The starting design is a 63-residue minibinder with three helices, set against an addiction module antidote protein from Sphingomonadales.

Target sequence: MPAQTHSAGAPGVPPGRFAETVRAMARPQDIRALSLIGLHTVMAMRLCALFERAARDPVPDLAQRYRSVEAAVGVHDLVRTIVTTWPEAFMVNRPCCLVMSPDEATLAELVRSTCLGDRARFDATIAGFVRSDRHDRLFDATVRAVALLQACPA

Starting binder: SLEDIPEYFSRMGSDDVFDKVEEFLDNYPSDDDPEEYEALRRALARVVLRVEWRDRHGERFRR

The two are predicted to dock like this:
């Protein structure tokens, strides 16, 4: 019997469709496999969480990393938009962690679909998870952040 | 509503959530709207993973 952590039934029964869906999403996702844009965005969530806990402004640090104040402001705006559109607290891993949380993996897919210009895939990634009347706001912030990151020197 | 279902399950403990969601989906009328069923199944898989992940001491981000 493969992976008992998500097995749905009695021993000897093949995993059901839901168990297969969970297993596929649970695969460890390494941040080093991300595009540069995806990596910057996931790391922004992690860094902003740290700066918030320290009661410090993350934008100057982001601006140094991107070598662009405009990109830092745009990415920070995306972070704030995620905080207000996500149904619960966004779960981040520590900055040094090579494995992504489920929320970080979702964000990475949103960024990837945005880079591909695939709005339908963007919506499908978060359908039923982020309320549908929030999708436009989240998409617009993601598009803006990606565009600014693509234009910056880093 | 459909968007309330993931929130309901997100409040469960990690011991129960997988089995309860699987039972719910097994009884969901998927033939009426297959696209709706697929979206719900994916959303609930995400919920299960988030609930199970909460037991780890990962960083949280909420304002």
């Amino acid at each position: 019997m493969p992976a008992q952590t998500h097995s749905a039934g009695a021993p000897g029964v093949p995993p059901g469709r839901f168990a297969e869906t969970v297993r596929a999403m649970a695969r460890p996702q390494d941040i080093r496999a991300l595009s540069l844009i995806g990596l910057h965005t996931v790391m922004a969530m992690r860094l902003c969480a740290l700066f918030e806990r320290a009661a410090r402004d993350p934008v100057p640090d982001l601006a140094q990393r991107y070598r662009s104040v405009e990109a830092a402001v745009g990415v920070h705006d995306l972070v704030r938009t995620i905080v207000t559109t996500w149904p619960e607290a966004f779960m981040v891993n520590r900055p040094c962690c090579l494995v992504m949380s489920p929320d970080e993996a979702t964000l990475a897919e949103l960024v990837r679909s945005t880079c591909l210009g695939d709005r339908a895939r963007f919506d499908a990634t978060i359908a039923g998870f982020v309320r549908s009347d929030r999708h436009d706001r989240l998409f617009d912030a993601t598009v803006r952040a990606v565009a600014l990151l693509q234009a910056c020197p880093a | 509503s459909l968007e309330d279902i993931p929130e309901y399950f997100s409040r469960m403990g990690s011991d129960d959530v997988f089995d309860k969601v699987e039972e719910f989906l097994d009884n969901y009328p998927s033939d009426d709207d297959p696209e709706e069923y697929e979206a719900l199944r994916r959303a609930l898989a995400r919920v299960v993973l988030r609930v199970e992940w909460r037991d780890r001491h990962g960083e949280r981000f909420r304002r």

The binder's helix 3 runs from a target helix bearing Phe18, Val22 and Met25 across loops bearing Met91, Pro102 and Phe129. Helix 2 also meets that target helix, helix 1 offers acidic side chains to target Arg131, and the tail lies near target Phe90. Every structure and binding effect here is a computational prediction, and none is a laboratory measurement.

Each variant changes the binder and is compared with the incumbent, the best design so far. Target residues are marked as such, and all others are the binder's.

## Variant 1: Ala45

The first change is p.Ala45Leu in helix 3, where alanine nestles against target Phe18, Thr21, Val22 and Met25. Predicted binding falls sharply, and no reliable pose emerges. The helices probably sit too close here to admit leucine.

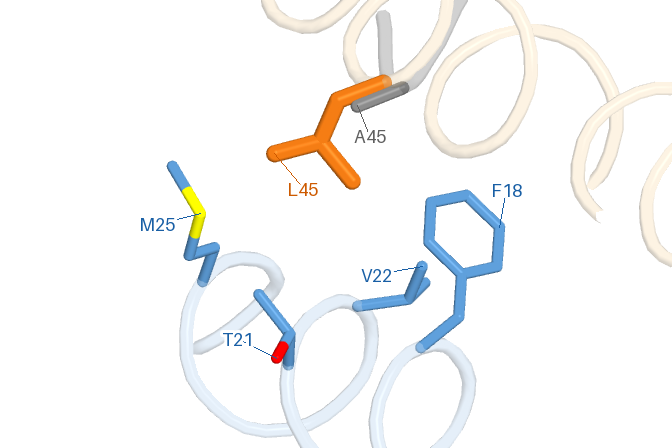
p.Ala45Leu by target Phe18, Thr21, Val22 and Met25, with the old side chain gray, the new one orange and target residues blue. In every panel, a dashed line is a polar contact in that particular model; only those that persist from model to model count as bonds in the text.

## Variant 2: Ala43 and Leu44

In helix 3, p.Ala43Phe and p.Leu44Ile replace an alanine resting on target Gly128 and a leucine grazing target Phe18. With both in place, the binder is predicted to fall far short of the incumbent. Its placement becomes uncertain. The ring may crowd the target loop, though isoleucine could also be responsible.

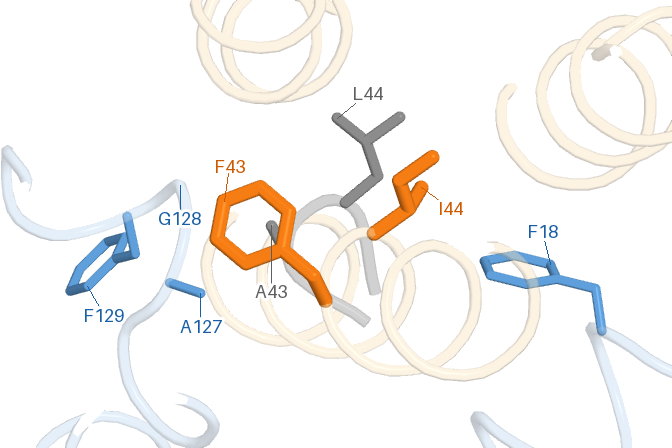
p.Ala43Phe and p.Leu44Ile near target Phe18, Gly128 and Phe129.

## Variant 3: Phe61 and Arg62

The tail takes p.Phe61Gln and p.Arg62Glu. Phe61 fills a hydrophobic patch including target Met45, Val83 and Val92, and hydrogen-bonds backbone to backbone with target Phe90. Arg62 only brushes target Glu52 and Val83.

The swap leaves an about equally good predicted binder, and the incumbent stays. The pose shifts, neither new residue holds a contact, and Glu3 and Asp4 lose their salt bridges to target Arg131. The contacts do not explain why this costs so little.

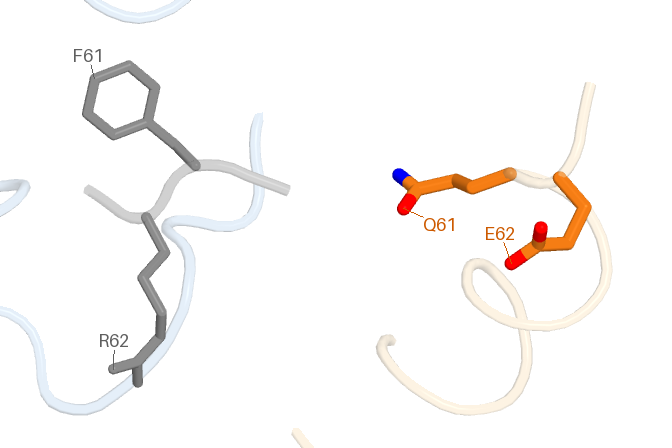
p.Phe61Gln and p.Arg62Glu, with the old binder overlaid on the new pose and no target residue close enough to draw.

## Variant 4: Phe18 and Arg46

Next come p.Phe18Trp in helix 2 and p.Arg46Gln in helix 3. Phe18 lies against target His6, Phe18, Ala19 and Val22, while Arg46 touches target Phe129 and hydrogen-bonds to the target's Thr125 backbone.

Predicted binding goes down. Tryptophan keeps only target Ala19 and Val22, and glutamine trades arginine's partners for target Met25. Either loss of aromatic contact could account for the drop.

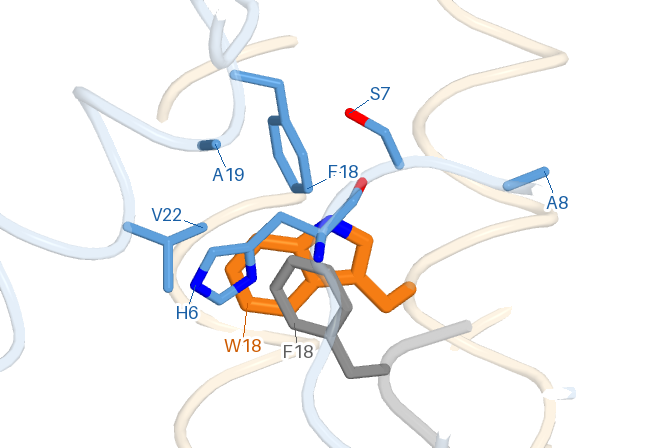
p.Phe18Trp near target His6, Phe18, Ala19 and Val22.

## Variant 5: Glu38

In helix 3, p.Glu38Ser replaces a salt-bridge partner of target Arg17. With serine in place, the binder underperforms the incumbent in the prediction. Serine makes no lasting contact, although Arg41 gains a hydrogen bond to the target's Arg17 backbone. Glutamate probably helps offset the repulsion between these neighboring arginines.

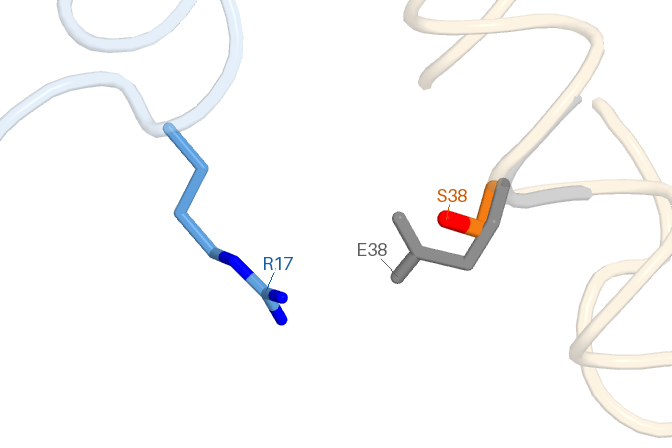
p.Glu38Ser beside target Arg17.

## Variant 6: Pro6 and Phe18

Here p.Pro6Ile replaces a helix 1 proline skimming target Gly128, and p.Phe18Met replaces the ring lying on target His6, Phe18, Ala19 and Val22. Swapping them in gives a weaker predicted binder.

Isoleucine settles on target Gly128, and methionine keeps all but target His6. Helix 1 loses polar links to target Arg131, Ser132 and Glu88, which may matter as much as the missing ring.

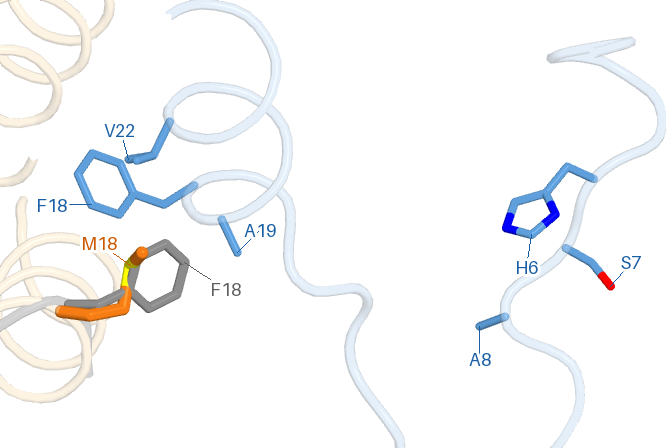
p.Phe18Met near target His6, Phe18, Ala19 and Val22.

## Variant 7: Arg62

The tail change p.Arg62Lys alters a residue that scarcely reaches target Glu52 and Val83. Predicted binding holds about level, so the incumbent remains. Lysine keeps the charge and the same faint contacts, as might be expected at a peripheral position.

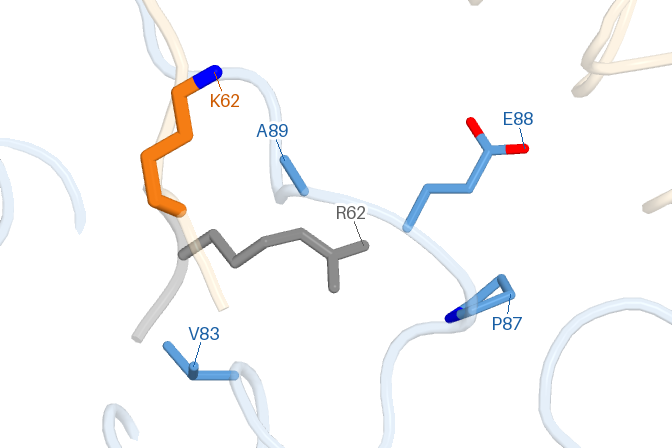
p.Arg62Lys near target Val83, Pro87, Glu88 and Ala89.

## Variant 8: Ala45 and Val48

Helix 3 receives p.Ala45Ile and p.Val48Phe. Both original residues touch target Phe18, and Ala45 also meets target Thr21, Val22 and Met25. With this pair, the binder is predicted to trail the incumbent by a wide margin, and it finds no dependable pose. Crowding at position 45 would fit variant 1, though the new ring may contribute.

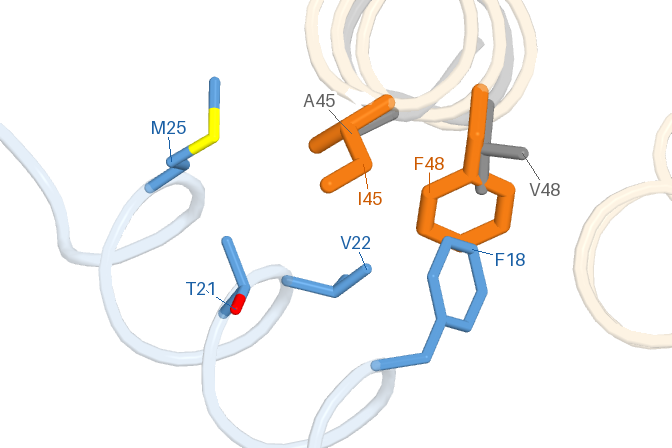
p.Ala45Ile and p.Val48Phe facing target Phe18, Thr21, Val22 and Met25.

## Variant 9: Asp4 and Pro6

In helix 1, p.Asp4Ser and p.Pro6Glu replace a salt-bridge partner of target Arg131 and the proline just touching target Gly128. The swap is predicted to weaken binding.

Glutamate lies against target Gly128 and Phe129, but serine has no stable partner, and Glu3 loses its hydrogen bond to target Ser132. The missing salt bridge is a plausible cause, but both variants lacking Pro6 fare worse, so the proline may matter too.

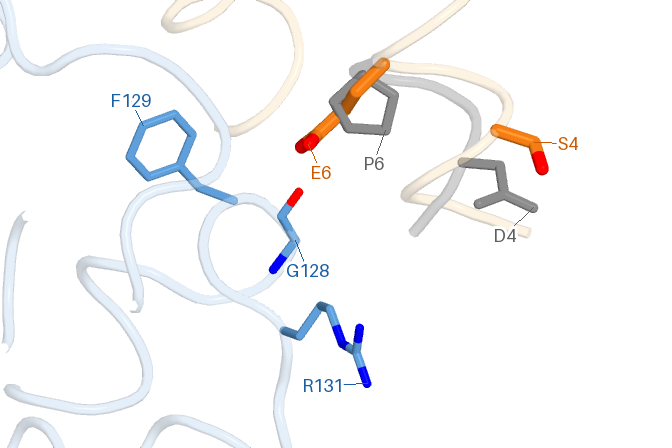
p.Pro6Glu and p.Asp4Ser near target Gly128, Phe129 and Arg131.

## Variant 10: Arg46

In helix 3, p.Arg46Leu replaces the arginine that touches target Phe129 and bonds to the target's Thr125 backbone. Predicted binding goes up, and this variant becomes the incumbent.

Leucine gives up the hydrogen bond and sits among target Met25, Pro102 and Phe129, while Leu2 and Glu3 gain contact with target Gly128. This nonpolar hollow probably suits a hydrocarbon side chain better than a charged one.

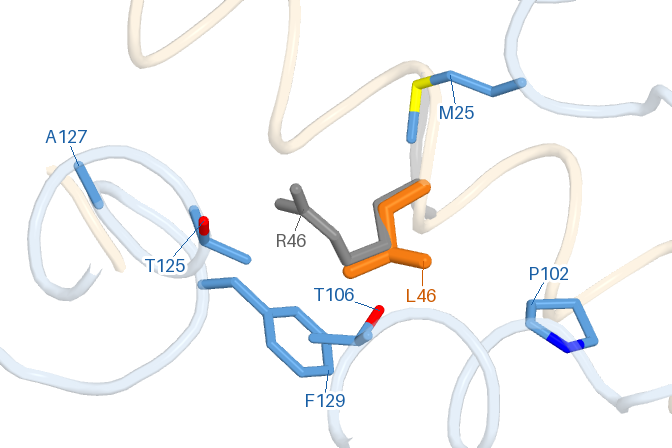
p.Arg46Leu among target Met25, Pro102, Thr125 and Phe129.

## Variant 11: Phe18

On the Leu46 background, p.Phe18Val shrinks the side chain covering target His6, Phe18, Ala19 and Val22. With valine in place, the modelled binder underperforms the incumbent. Only a glancing contact with target Phe18 survives at this position. Together with the tryptophan and methionine variants, this suggests that phenylalanine's size and shape fit the patch.

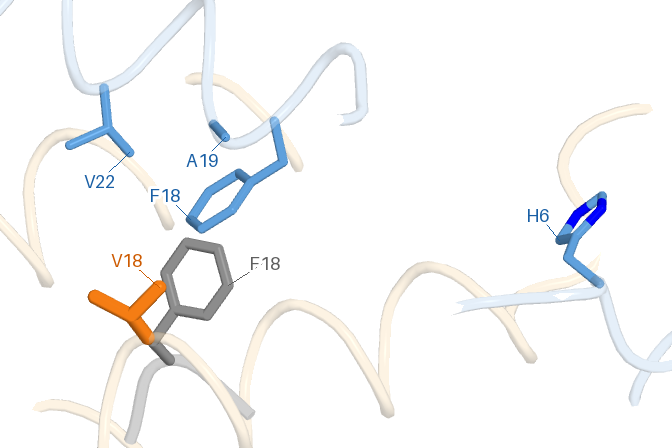
p.Phe18Val near target His6, Phe18, Ala19 and Val22.

## Variant 12: Ser10

In helix 1, p.Ser10Thr adds a methyl group to a serine that hydrogen-bonds to target Glu88. Swapping in threonine leaves a weaker predicted binder. It still touches that glutamate, but the hydrogen bond is gone, perhaps because branching turns the hydroxyl away.

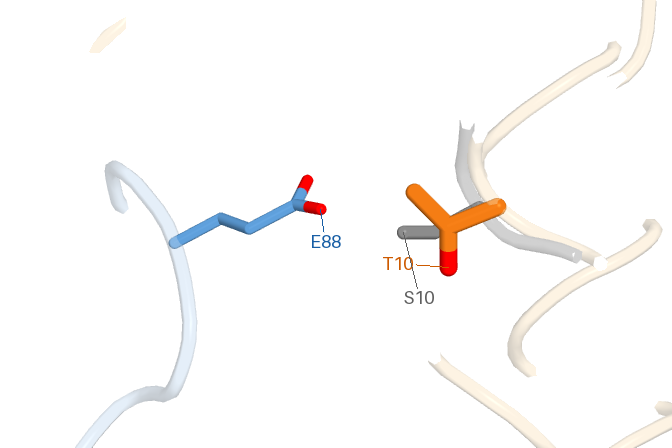
p.Ser10Thr beside target Glu88.

## Variant 13: Leu44

The change p.Leu44Trp enlarges a helix 3 residue that, in the incumbent, rests on target Phe18. Predicted binding drops steeply. Tryptophan still meets that ring, while Glu3 loses target Gly128 and Leu46 loses target Met25. These modest losses hardly explain the size of the drop, though the bulky indole may strain the binder's packing.

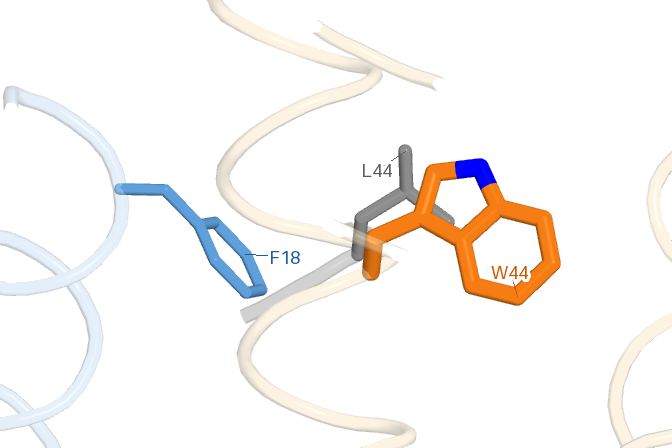
p.Leu44Trp beside target Phe18.

## Variant 14: Asp19 and Arg54

This variant pairs p.Asp19Asn in helix 2 with p.Arg54Lys in helix 3. Asp19 has no regular target partner, and Arg54 lightly touches target Glu88 and Met91. With both changes, the binder is predicted to roughly match the incumbent, which stays.

Asn19 remains unengaged. Lysine forms a salt bridge with target Glu88 and leans on target Met91, but Arg50 loses packing against target Asp103, possibly offsetting the gain.

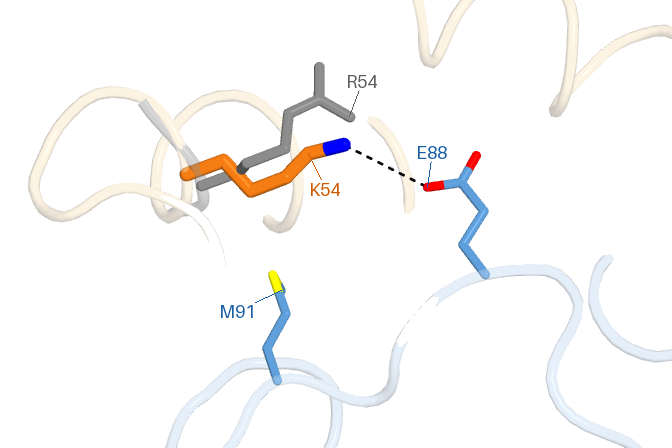
p.Arg54Lys near target Glu88 and Met91.

## Variant 15: Leu46 and Trp53

Helix 3 takes p.Leu46Val and p.Trp53Ile. Leu46 contacts target Met25, Pro102 and Phe129, and Trp53 spreads over target Met91, Asn93, Ser101 and Pro102. The swap yields a much weaker predicted binder with no trustworthy pose. Smaller, beta-branched side chains may leave gaps and destabilize the helix, but their separate effects are unknown.

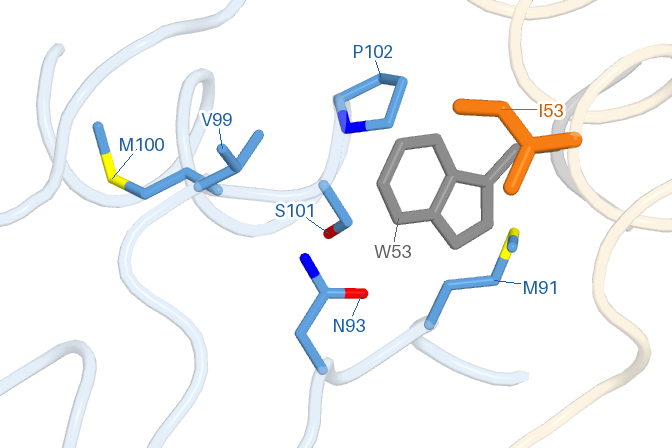
p.Trp53Ile near target Met91, Asn93, Ser101 and Pro102.

## Variant 16: Ala43 and Arg63

Here p.Ala43Ser changes the alanine against target Gly128 and Phe129, and p.Arg63Asn changes the terminal arginine, which pairs with target Glu52 and touches target Val83. Predicted binding declines.

Serine keeps its packing and adds a hydrogen bond to the target's Gly128 backbone, while asparagine barely reaches either partner. The lost salt bridge may be responsible, though Leu2 and Glu3 also come away from target Gly128.

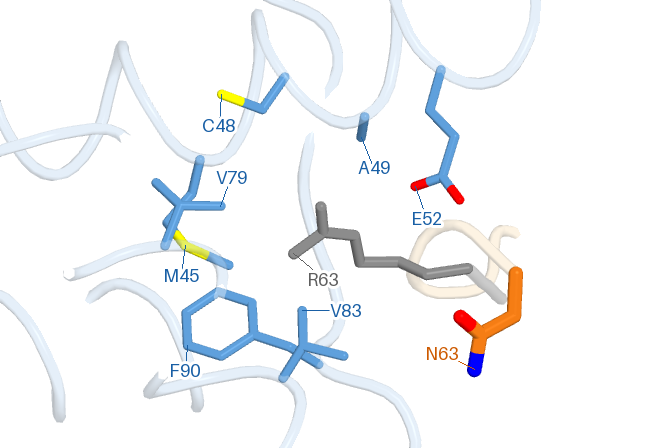
p.Arg63Asn near target Glu52, Val83 and Phe90.

## Variant 17: Arg56

Late in helix 3, p.Arg56His replaces an arginine that grazes target Met1 and Pro2. With histidine in place, predicted binding about matches the incumbent's, and the change is not kept. Histidine rests on target Met1, Glu59 pairs with target Arg94, and Phe61 packs against target Met45 and Cys48. These peripheral contacts apparently add little.

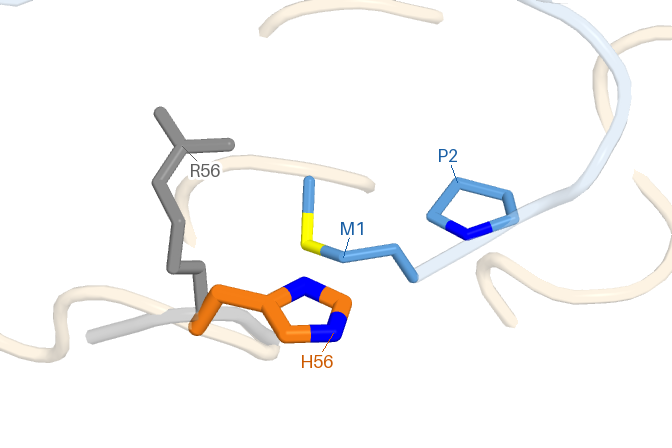
p.Arg56His near target Met1 and Pro2.

## Variant 18: Ala39 and Arg60

This variant combines p.Ala39Ile, where helix 3 touches target Ala127, with p.Arg60Thr, where the tail brushes target Arg53. Swapping them in gives a stronger predicted binder, and it becomes the incumbent.

Isoleucine keeps the contact with target Ala127, threonine settles on target Ala89, and Phe61 regains its backbone hydrogen bond to target Phe90. Leu46 loses target Met25. A larger nonpolar surface at 39 or a better seated tail could explain the gain, but neither change is tested alone.

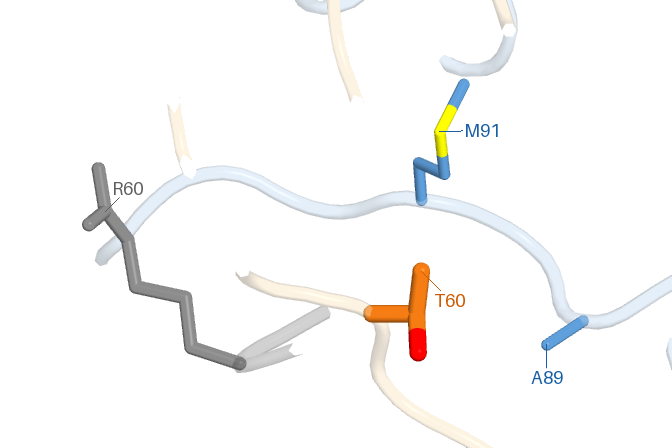
p.Arg60Thr near target Ala89 and Met91, with the old binder overlaid on the new pose.

## Variant 19: Asp15 and Glu59

The loop changes p.Asp15Glu and p.Glu59Arg replace an aspartate with no steady partner and a glutamate skirting target Met91, Val92 and Arg94. Predicted binding stays about the same, and the incumbent is retained. Glu15 is also unengaged, while Arg59 lies against target Arg94, where added packing may balance like-charge repulsion.

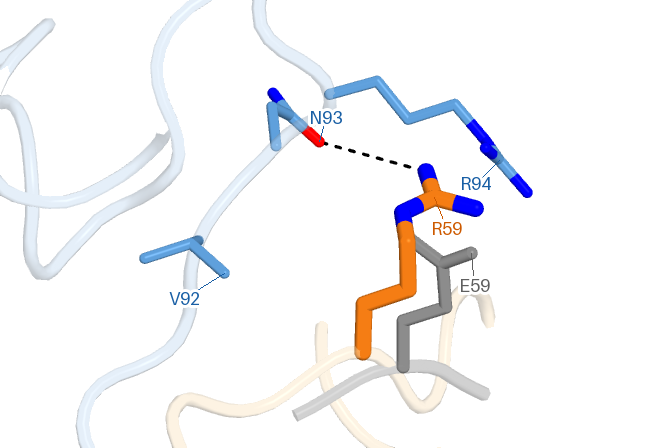
p.Glu59Arg near target Val92, Asn93 and Arg94.

## The resulting design

The best design overall is variant 18, carrying p.Ala39Ile, p.Arg46Leu and p.Arg60Thr. It is predicted to bind far better than the start, with a confidently modelled interface.

Final binder: SLEDIPEYFSRMGSDDVFDKVEEFLDNYPSDDDPEEYEILRRALALVVLRVEWRDRHGETFRR

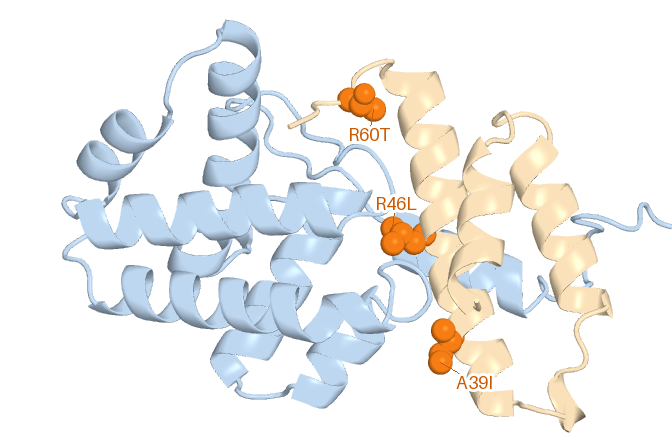
The final complex, with the target pale blue, the binder pale orange and side chains that differ from the start shown as orange spheres.

## What this target wants

The predictions favor a closely fitted hydrophobic face. Against the target helix bearing Phe18 and Val22, that means phenylalanine at binder position 18, a small alanine at 45 and leucine at 44. Leucine at 46 suits target Pro102 and Phe129. Val48, Leu49 and Trp53 complete the face, although none is changed alone, and Ile39 and Thr60 are supported only as a pair.

Around that face, the predictions favor glutamate at 38 for target Arg17 and serine at 10 for target Glu88. Acidic residues near target Arg131, arginine at 63 and Arg50's salt bridges to target Glu88 and Asp103 are worth keeping on less direct evidence. Positions 15, 19, 54, 56, 59 and 62 tolerate the changes tried, as does 61 in a paired change that shifts the pose.

The predictions argue against extra bulk at 44 or 45, probably also at 43 and 48, and against shrinking 18, or 46 and 53 together. They also show that an added contact need not improve modelled binding.